Designing a minibinder for a Rhizophagus HMG box domain-containing protein

Target sequence: MSEGKIPMENLAISLINILNRRNIFPPLFNNPESFVHPVDSKKKPFNSFMICRRNVYKESNRKGNHNMRVISKAAGILWNSASLEEKNVYKEIADRVHEIYLLRSCTFKFKLKIPFPKEPSPHPLSATNPKKDLNRSKIFFLLN

Starting binder: SQAAKEALFAEFLRFRAEMFATGGVDDPANNARFNRLADQLLVAYYGEDSEDYLEKEFEDDDPEFAGLSPEERRAKREERREERRARRRQ

The predicted pose of the binder on its target:
């Protein structure tokens, strides 16, 4: 007989043995866009472990287990025992998630500032005579 | 009681060993019984209130809770709690 206490770890290990590991490593739910929060969200971004835990959650639900405490413990055990190659697949997804979020955040800020059209300018203002360059800059600005 | 909890745990371990020895993890009846016993153990050792607290901490990571108002989150938690109760009665 096992101990007279039931550790959460025993339930988590039992769940792991029921799950189809092939749906987790490599992940069945792997679309980076599905993990990107809206630009104005206050939720922390998904990291590689959180994406793994989401895959464990989905597989557990498919097997009829919905207990989040057991699922989270199982995800931690699976992650800690996963190979570097298995973890790197999730890291690549997480990197792509963060890249998409940054791109959307940058685009959102540009639209809020109402950017002007890009002008065809061969050079920056590398040599400026304030008086004459001001006139040329004004005409150049108006034409572009 | 403690004796009832230990008897339930012994039943769970016995069933788990039988299921694995017969290769039955993919058998839906075995899977359903496993989940029922696991839910009964969680209630016996940790109670429903502690399980609800832990579910709240996972809500930020669960897309099914994404965009839900506080009232909708409460309703979804109650729905999941009722589903667990129904499974234990089976």
């Amino acid at each position: 007989m096992s101990e007279g206490k039931i550790p959460m770890e025993n339930l988590a290990i039992s769940l792991i043995n029921i799950l189809n590991r092939r749906n987790i490593f490599p992940p069945l739910f792997n679309n980076p866009e599905s993990f990107v929060h809206p630009v104005d969200s206050k939720k922390k971004p998904f990291n590689s472990f959180m994406i793994c835990r989401r895959n464990v959650y989905k597989e557990s639900n498919r097997k009829g287990n919905h207990n989040m405490r057991v699922i989270s413990k199982a995800a931690g055990i699976l992650w800690n025992s996963a190979s570097l190659e298995e973890k790197n697949v999730y890291k690549e997804i997480a990197d792509r998630v963060h890249e998409i979020y940054l791109l959307r955040s940058c685009t959102f800020k540009f639209k809020l500032k109402i950017p002007f059209p890009k002008e065809p300018s061969p050079h920056p203002l590398s040599a400026t005579n304030p008086k004459k360059d001001l006139n040329r800059s004004k005409i150049f600005f108006l034409l572009n | 009681s403690q004796a009832a909890k230990e008897a339930l745990f012994a039943e769970f371990l016995r069933f788990r060993a039988e299921m694995f020895a017969t290769g039955g993890v993919d058998d839906p009846a075995n899977n359903a019984r496993f989940n029922r016993l696991a839910d009964q153990l969680l209630v016996a050792y940790y109670g429903e209130d502690s399980e609800d607290y832990l579910e709240k901490e996972f809500e930020d990571d669960d897309p099914e809770f994404a965009g839900l108002s506080p009232e909708e989150r409460r309703a979804k938690r109650e729905e999941r709690r009722e589903e667990r109760r129904a499974r234990r009665r089976q």

All structures and binding effects described here are inferred by computation, not observed in experiments.

1. Is the N31Y + F58Y mutant a poorer binder than the starting sequence? Result: No, it is predicted to be equivalent. Binder position 31, in helix 2, keeps a hydrogen bond to target K63 and now rests against target I18. In the binder's loop, position 58 keeps target M68 but loses R53 and S72. Gain and loss may cancel, and the start remains the parent sequence.

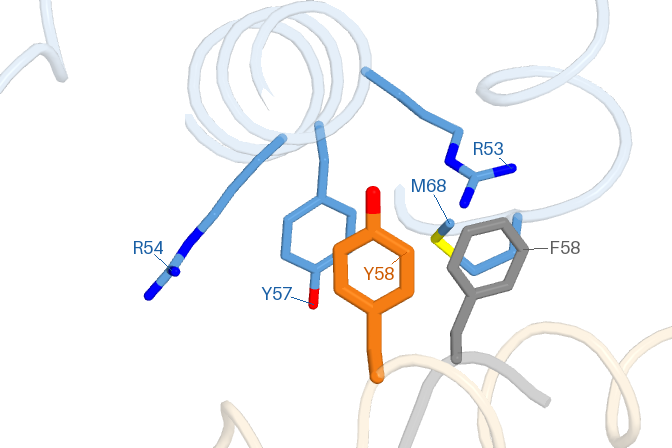
F58Y near target R53, R54, Y57 and M68, with the old side chain gray, the new one orange and target residues blue. These views use one predicted model apiece and draw its polar contacts as dashes; the text counts only contacts that most of the models share.

2. Is D62V positive, negative or null for affinity? Result: Positive, by prediction. The binder's loop aspartate hydrogen-bonds to target Y57, whereas valine nestles against both Y57 and M68, and binder P63 also reaches Y57. An aromatic ring and a methionine probably favor a nonpolar partner over a charged one. This mutant becomes the parent sequence.

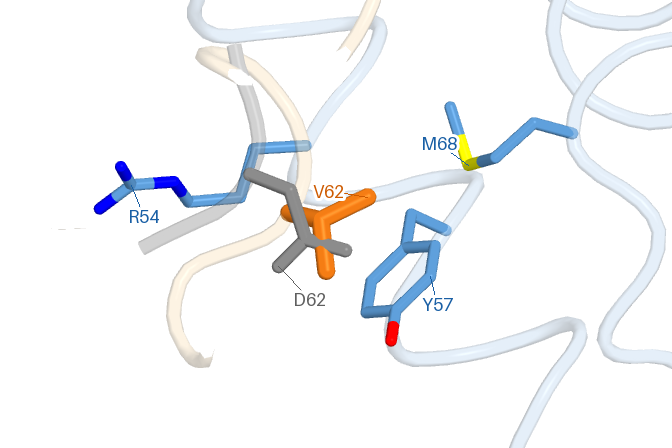
D62V with target R54, Y57 and M68.

3. What happens to binding when the binder carries Y46G + L54D + F58E? Result: Predicted binding stays level. The three positions give up their hold on target M8, R53, M68, R69 and S72. The binder resettles, however, bringing its Y45 against target K5 and I6 and its Y53 against M68, which may compensate. The parent sequence stands.

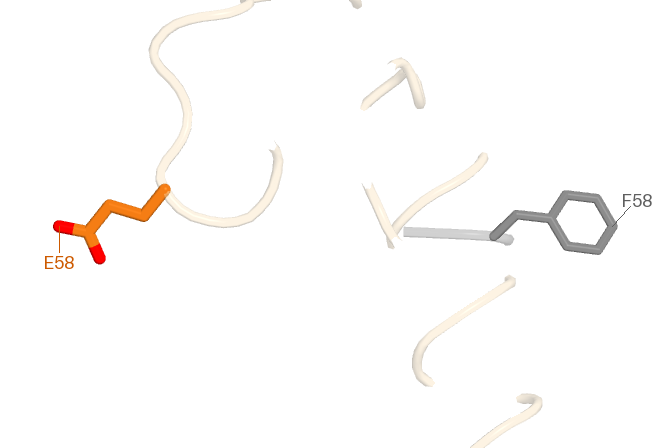
F58E, with the old binder overlaid on the new pose and no target residue near enough to draw.

4. Does binding survive F9Y + Y46G + V62D intact? Result: No, it is predicted to weaken greatly, and the mutant is dropped. The binder can no longer be placed reliably on the target. V62D undoes the earlier gain, while Y46G was tolerated in mutant 3. Adding a hydroxyl to binder F9, which sits against target P7 and N10 in the parent sequence, may also hurt, but that effect is not isolated.

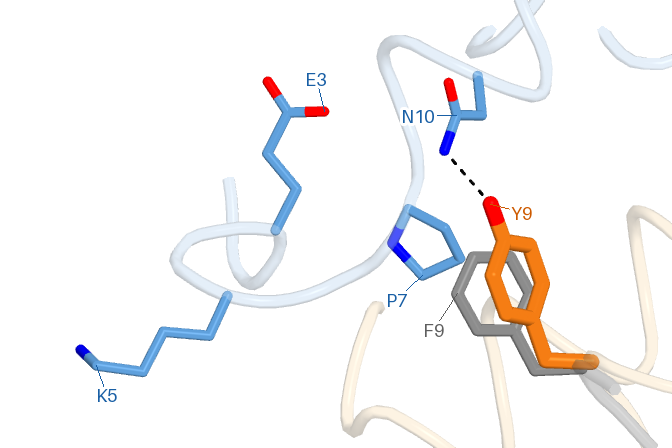
F9Y with target E3, K5, P7 and N10.

5. Suppose someone swapped in L13I + V62M + E64L. Would that be an upgrade? Result: No, a predicted downgrade, so the parent sequence stays. Binder position 13 only grazes target N10 either way, and M62 keeps valine's partners, target Y57 and M68. The clearest loss is in the binder's loop, where E64 hydrogen-bonds to Y57 and lies against it but leucine hardly reaches it. That may account for the decline.

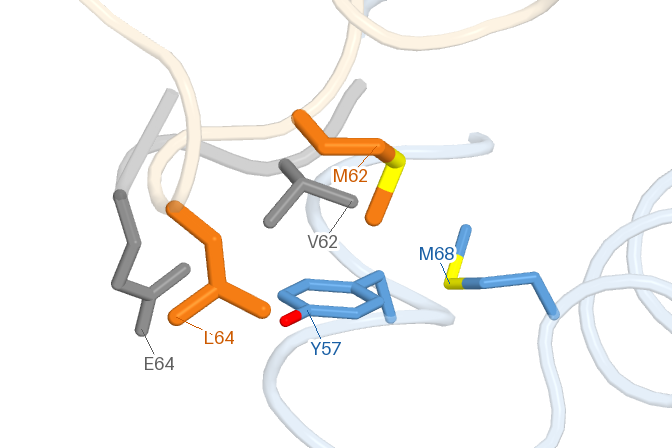
V62M + E64L with target Y57 and M68.

6. Is the R16T + N31L + V62W mutant a poorer binder than the parent sequence? Result: No, it is predicted to bind better and becomes the new parent. Binder L31 fits against target I18 and K63, which asparagine only brushes; leucine plausibly suits isoleucine and the nonpolar stem of lysine. Binder W62 keeps target Y57 but leaves M68. In helix 1, T16 gives up arginine's hydrogen bonds to target N10 and S14, while binder F20 gains S14. No single substitution can take the credit.

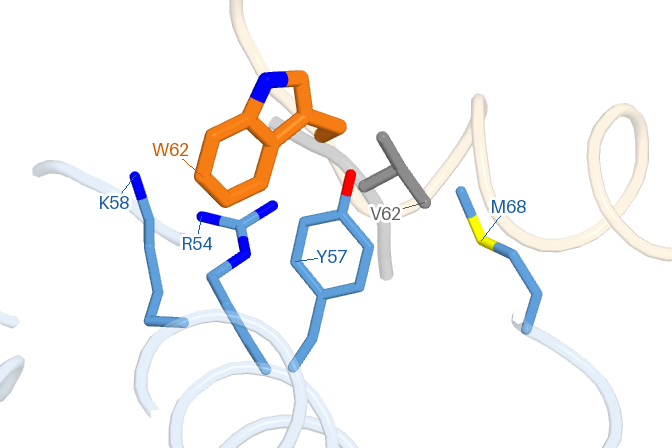
V62W with target R54, Y57, K58 and M68.

7. How does L42Y + F58P rate for affinity: positive, negative or null? Result: Positive, the prediction says, and both are carried forward. In the binder's helix 2, tyrosine keeps leucine's contacts with target M8, L11, N67 and V70 and extends to R69. Binder P58 abandons target R53 and M68 as the binder repositions. The broader ring at 42 may help, although proline could also act by reshaping the loop.

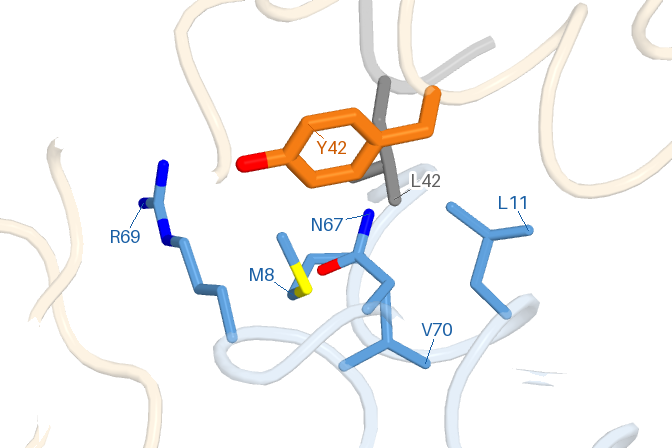
L42Y with target M8, L11, N67, R69 and V70.

8. What becomes of binding with F12Y + F20L + F34Y? Result: It is expected to stay level. Both new binder tyrosines hydrogen-bond to target S14 and to nearby backbone, while the smaller L20 keeps target N17 but loses S14 and I18. The added polar bonds may merely offset lost packing and the cost of shedding water. The parent sequence is unchanged.

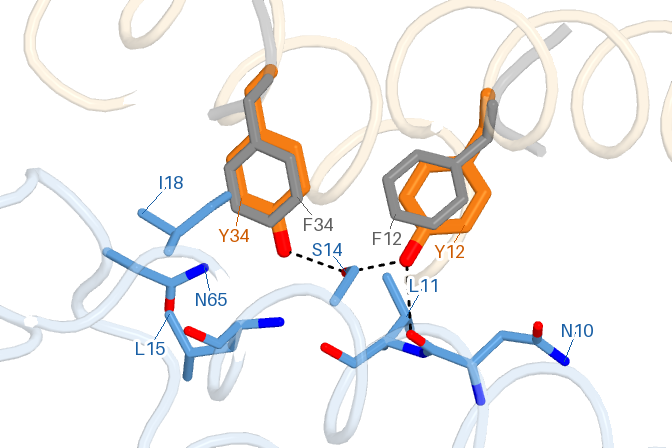
F34Y + F12Y with target N10, L11, S14, L15 and I18.

9. Does binding come through Y42N + Y53D intact? Result: Yes, intact in the prediction, though the parent sequence is kept. Binder N42 loses target M8, L11 and V70 but hydrogen-bonds to target R69. Binder D53 leaves R69, which instead meets binder Y46 and the backbone of G47. Polar contacts can apparently stand in for the ring at 42.

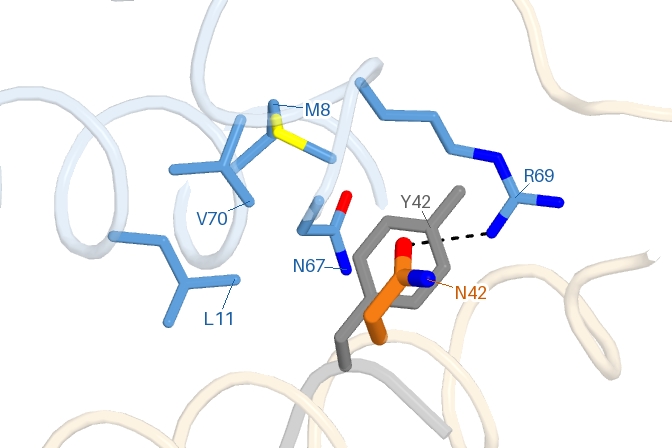
Y42N with target M8, L11, N67, R69 and V70.

10. Would swapping in L31P + F34A + P58L be an upgrade? Result: No, a large predicted downgrade, and it is discarded. Binder F34 covers target S14, L15 and I18, whereas alanine scarcely reaches I18. Binder P31 loses target K63, and proline may distort helix 2. The new contact between binder L58 and target M68 does not appear to make up for these losses.

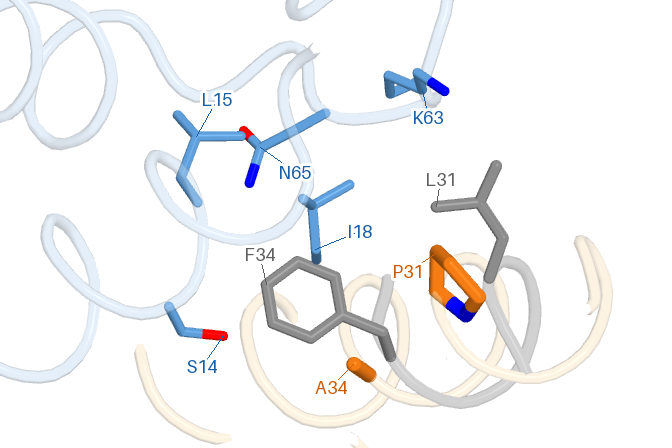
F34A + L31P with target S14, L15, I18 and K63.

11. Is the F34I mutant a poorer binder than the parent sequence? Result: Yes, far poorer by prediction, so F34 stays. Isoleucine only skims target S14 and loses L15 and I18. The binder moves, and its F9, M19 and N35 lose contacts too. Since tyrosine is tolerated here in mutant 8, this site seems to need the reach and flat face of a ring, beyond simple hydrophobicity.

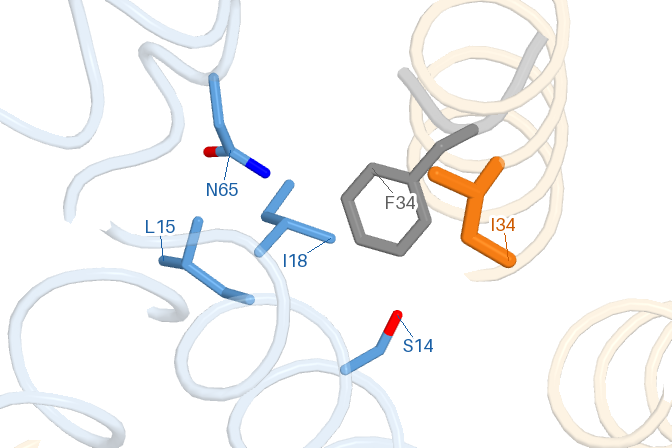
F34I with target S14, L15, I18 and N65.

12. Should Y46P be rated positive, negative or null for affinity? Result: Null, most likely, and the parent sequence holds. Proline gives up the binder tyrosine's contacts with target P7 and M8, including a hydrogen bond to the M8 backbone. The binder adjusts so that its F34 and A38 take over target L11 from L41 and Y42. As in mutant 3, rearrangement seems to cover for the missing ring.

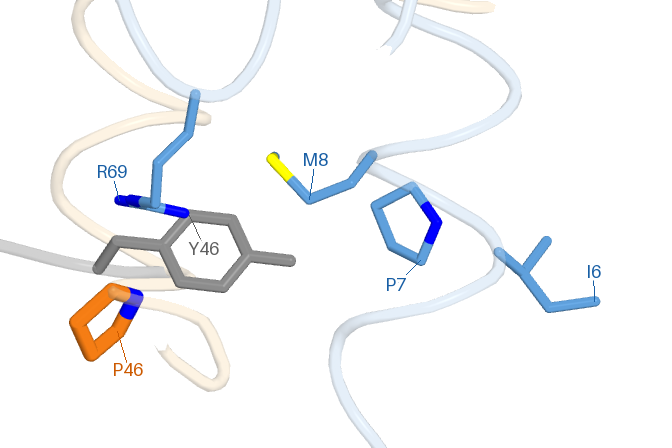
Y46P with target I6, P7, M8 and R69.

13. What does D61I do to binding? Result: Binding probably stays level, and D61 is retained. The binder's loop aspartate forms a salt bridge with target R53 and also contacts N47 and M50; isoleucine simply leans on R53. Binder E59 gains a salt bridge to target K43, perhaps replacing the lost one.

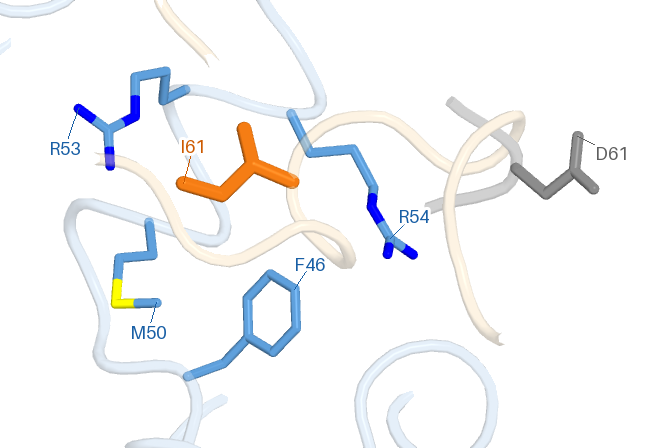
D61I near target F46, M50, R53 and R54, with the old binder overlaid on the new pose.

14. Does binding survive Y53I? Result: Yes, it is modelled as intact, with no change of parent sequence. Binder position 53, in helix 2, trades contact with target R69 for a faint touch of M68, while binder L54 and P58 pick up target H66 and M68. Together with mutant 9, this suggests the tyrosine is dispensable.

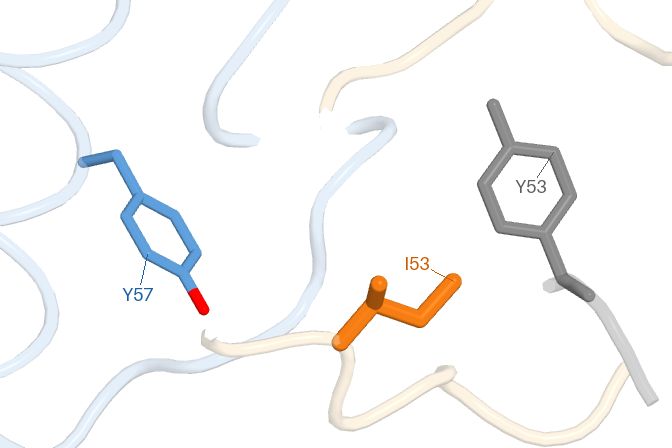
Y53I near target Y57, with the old binder overlaid on the new pose.

15. Suppose the binder took L13Q + L54Q + P63W. Is that an upgrade? Result: Yes, a predicted upgrade, and it becomes the parent sequence. As the binder shifts, its loop position 63 moves from target F49 and W79 to M50 and R53. Tryptophan's broad ring suits both methionine and arginine, and may outweigh binder D61's lost salt bridge to R53. Binder Q13 only grazes target N10 and Q54 makes no lasting contact, so W63 is the likeliest contributor, though it is not tested alone.

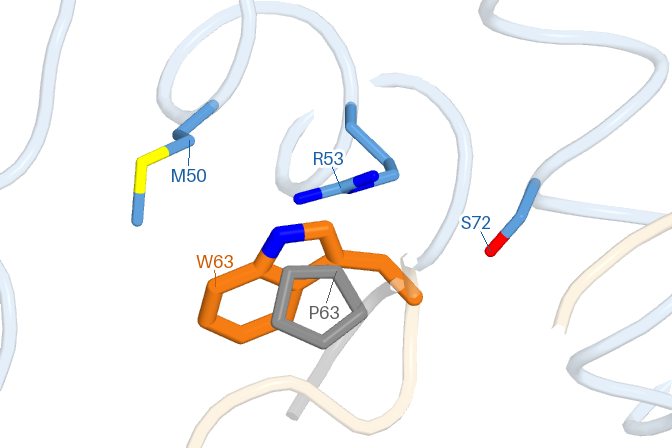
P63W near target M50, R53 and S72, with the old binder overlaid on the new pose.

16. Is the W62F mutant a poorer binder than the parent sequence? Result: No, an equivalent one in the prediction, so W62 stays. Binder W62 now lies against target M68, and phenylalanine reaches both M68 and Y57 after some repositioning. Either ring seems adequate for this nonpolar patch.

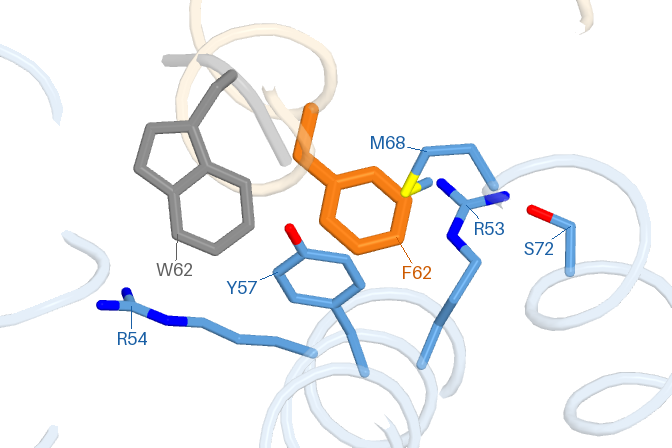
W62F near target R53, R54, Y57, M68 and S72, with the old binder overlaid on the new pose.

17. Is Q2R positive, negative or null for affinity? Result: Null, most likely, and it is not kept. At the start of the binder's helix 1, glutamine just brushes target E3. Arginine forms no lasting contact despite the opposite charge, probably because this position is peripheral.

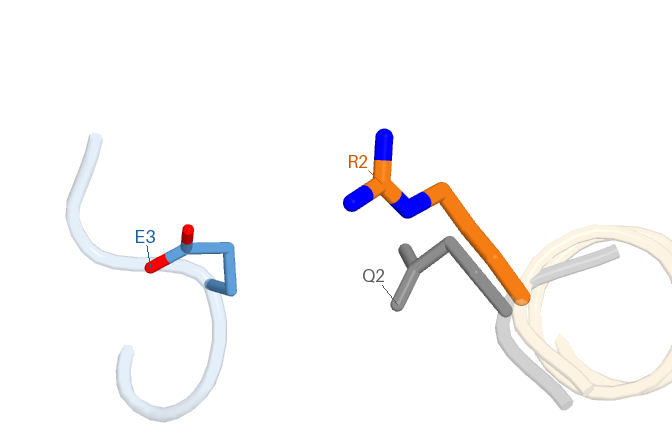
Q2R with target E3.

18. What happens to binding with F9R + F12I + F20H? Result: Predicted binding deteriorates sharply, and the mutant is set aside. These three phenylalanines of the binder's helix 1 cover the target helix from I6 to I18. Their replacements end up on a different surface, by target D95, L102, L103 and T107. The rings probably anchor the binder as a group, but their separate shares are unknown.

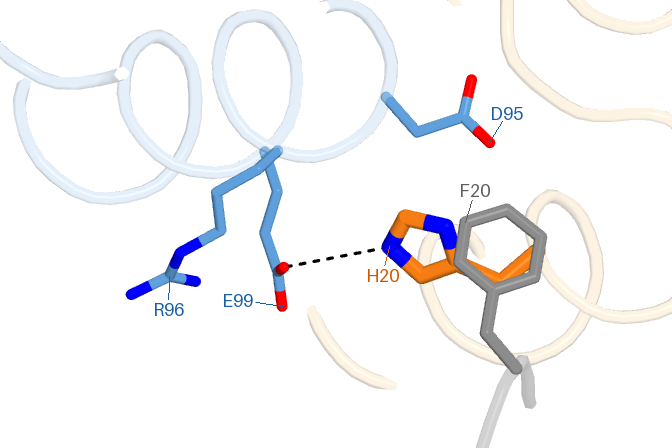
F20H near target D95, R96 and E99, with the old binder overlaid on the new pose.

The best design overall is mutant 15, which differs from the start by L13Q + R16T + N31L + L42Y + L54Q + F58P + D62W + P63W. It is predicted to bind far better than the starting sequence, with a confidently modelled interface.

Final binder: SQAAKEALFAEFQRFTAEMFATGGVDDPANLARFNRLADQLYVAYYGEDSEDYQEKEPEDDWWEFAGLSPEERRAKREERREERRARRRQ

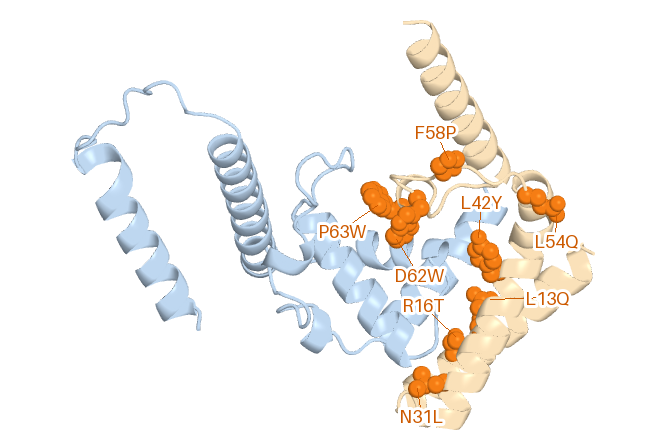
The final complex, with the target pale blue, the binder pale orange and side chains that differ from the start as orange spheres.

The predictions favor a binder that lays aromatic side chains along the target helix from I6 to I18. The clearest need is a ring at binder position 34, against target S14, L15 and I18, supported by phenylalanines at 9, 12 and 20. Tyrosine at 12 and 34 is tolerated in combination. The favored design also sets binder L31 against target I18 and K63, and binder Y42 across target M8, L11 and N67 to V70, although asparagine can serve at 42. Binder D26 pairs with target K63, and binder N35 hydrogen-bonds along target K63 to N65.

In the binder's loop, the predictions favor valine or an aromatic residue at 62, facing target M68 or Y57, and tryptophan at 63, against target M50 and R53. Binder positions 2, 46, 53 and 61 appear forgiving. The changes to avoid are a small or branched side chain at 34, aspartate at 62, and replacing the three helix 1 rings together. F9Y, L31P and E64L also merit caution, though each appears only alongside other substitutions.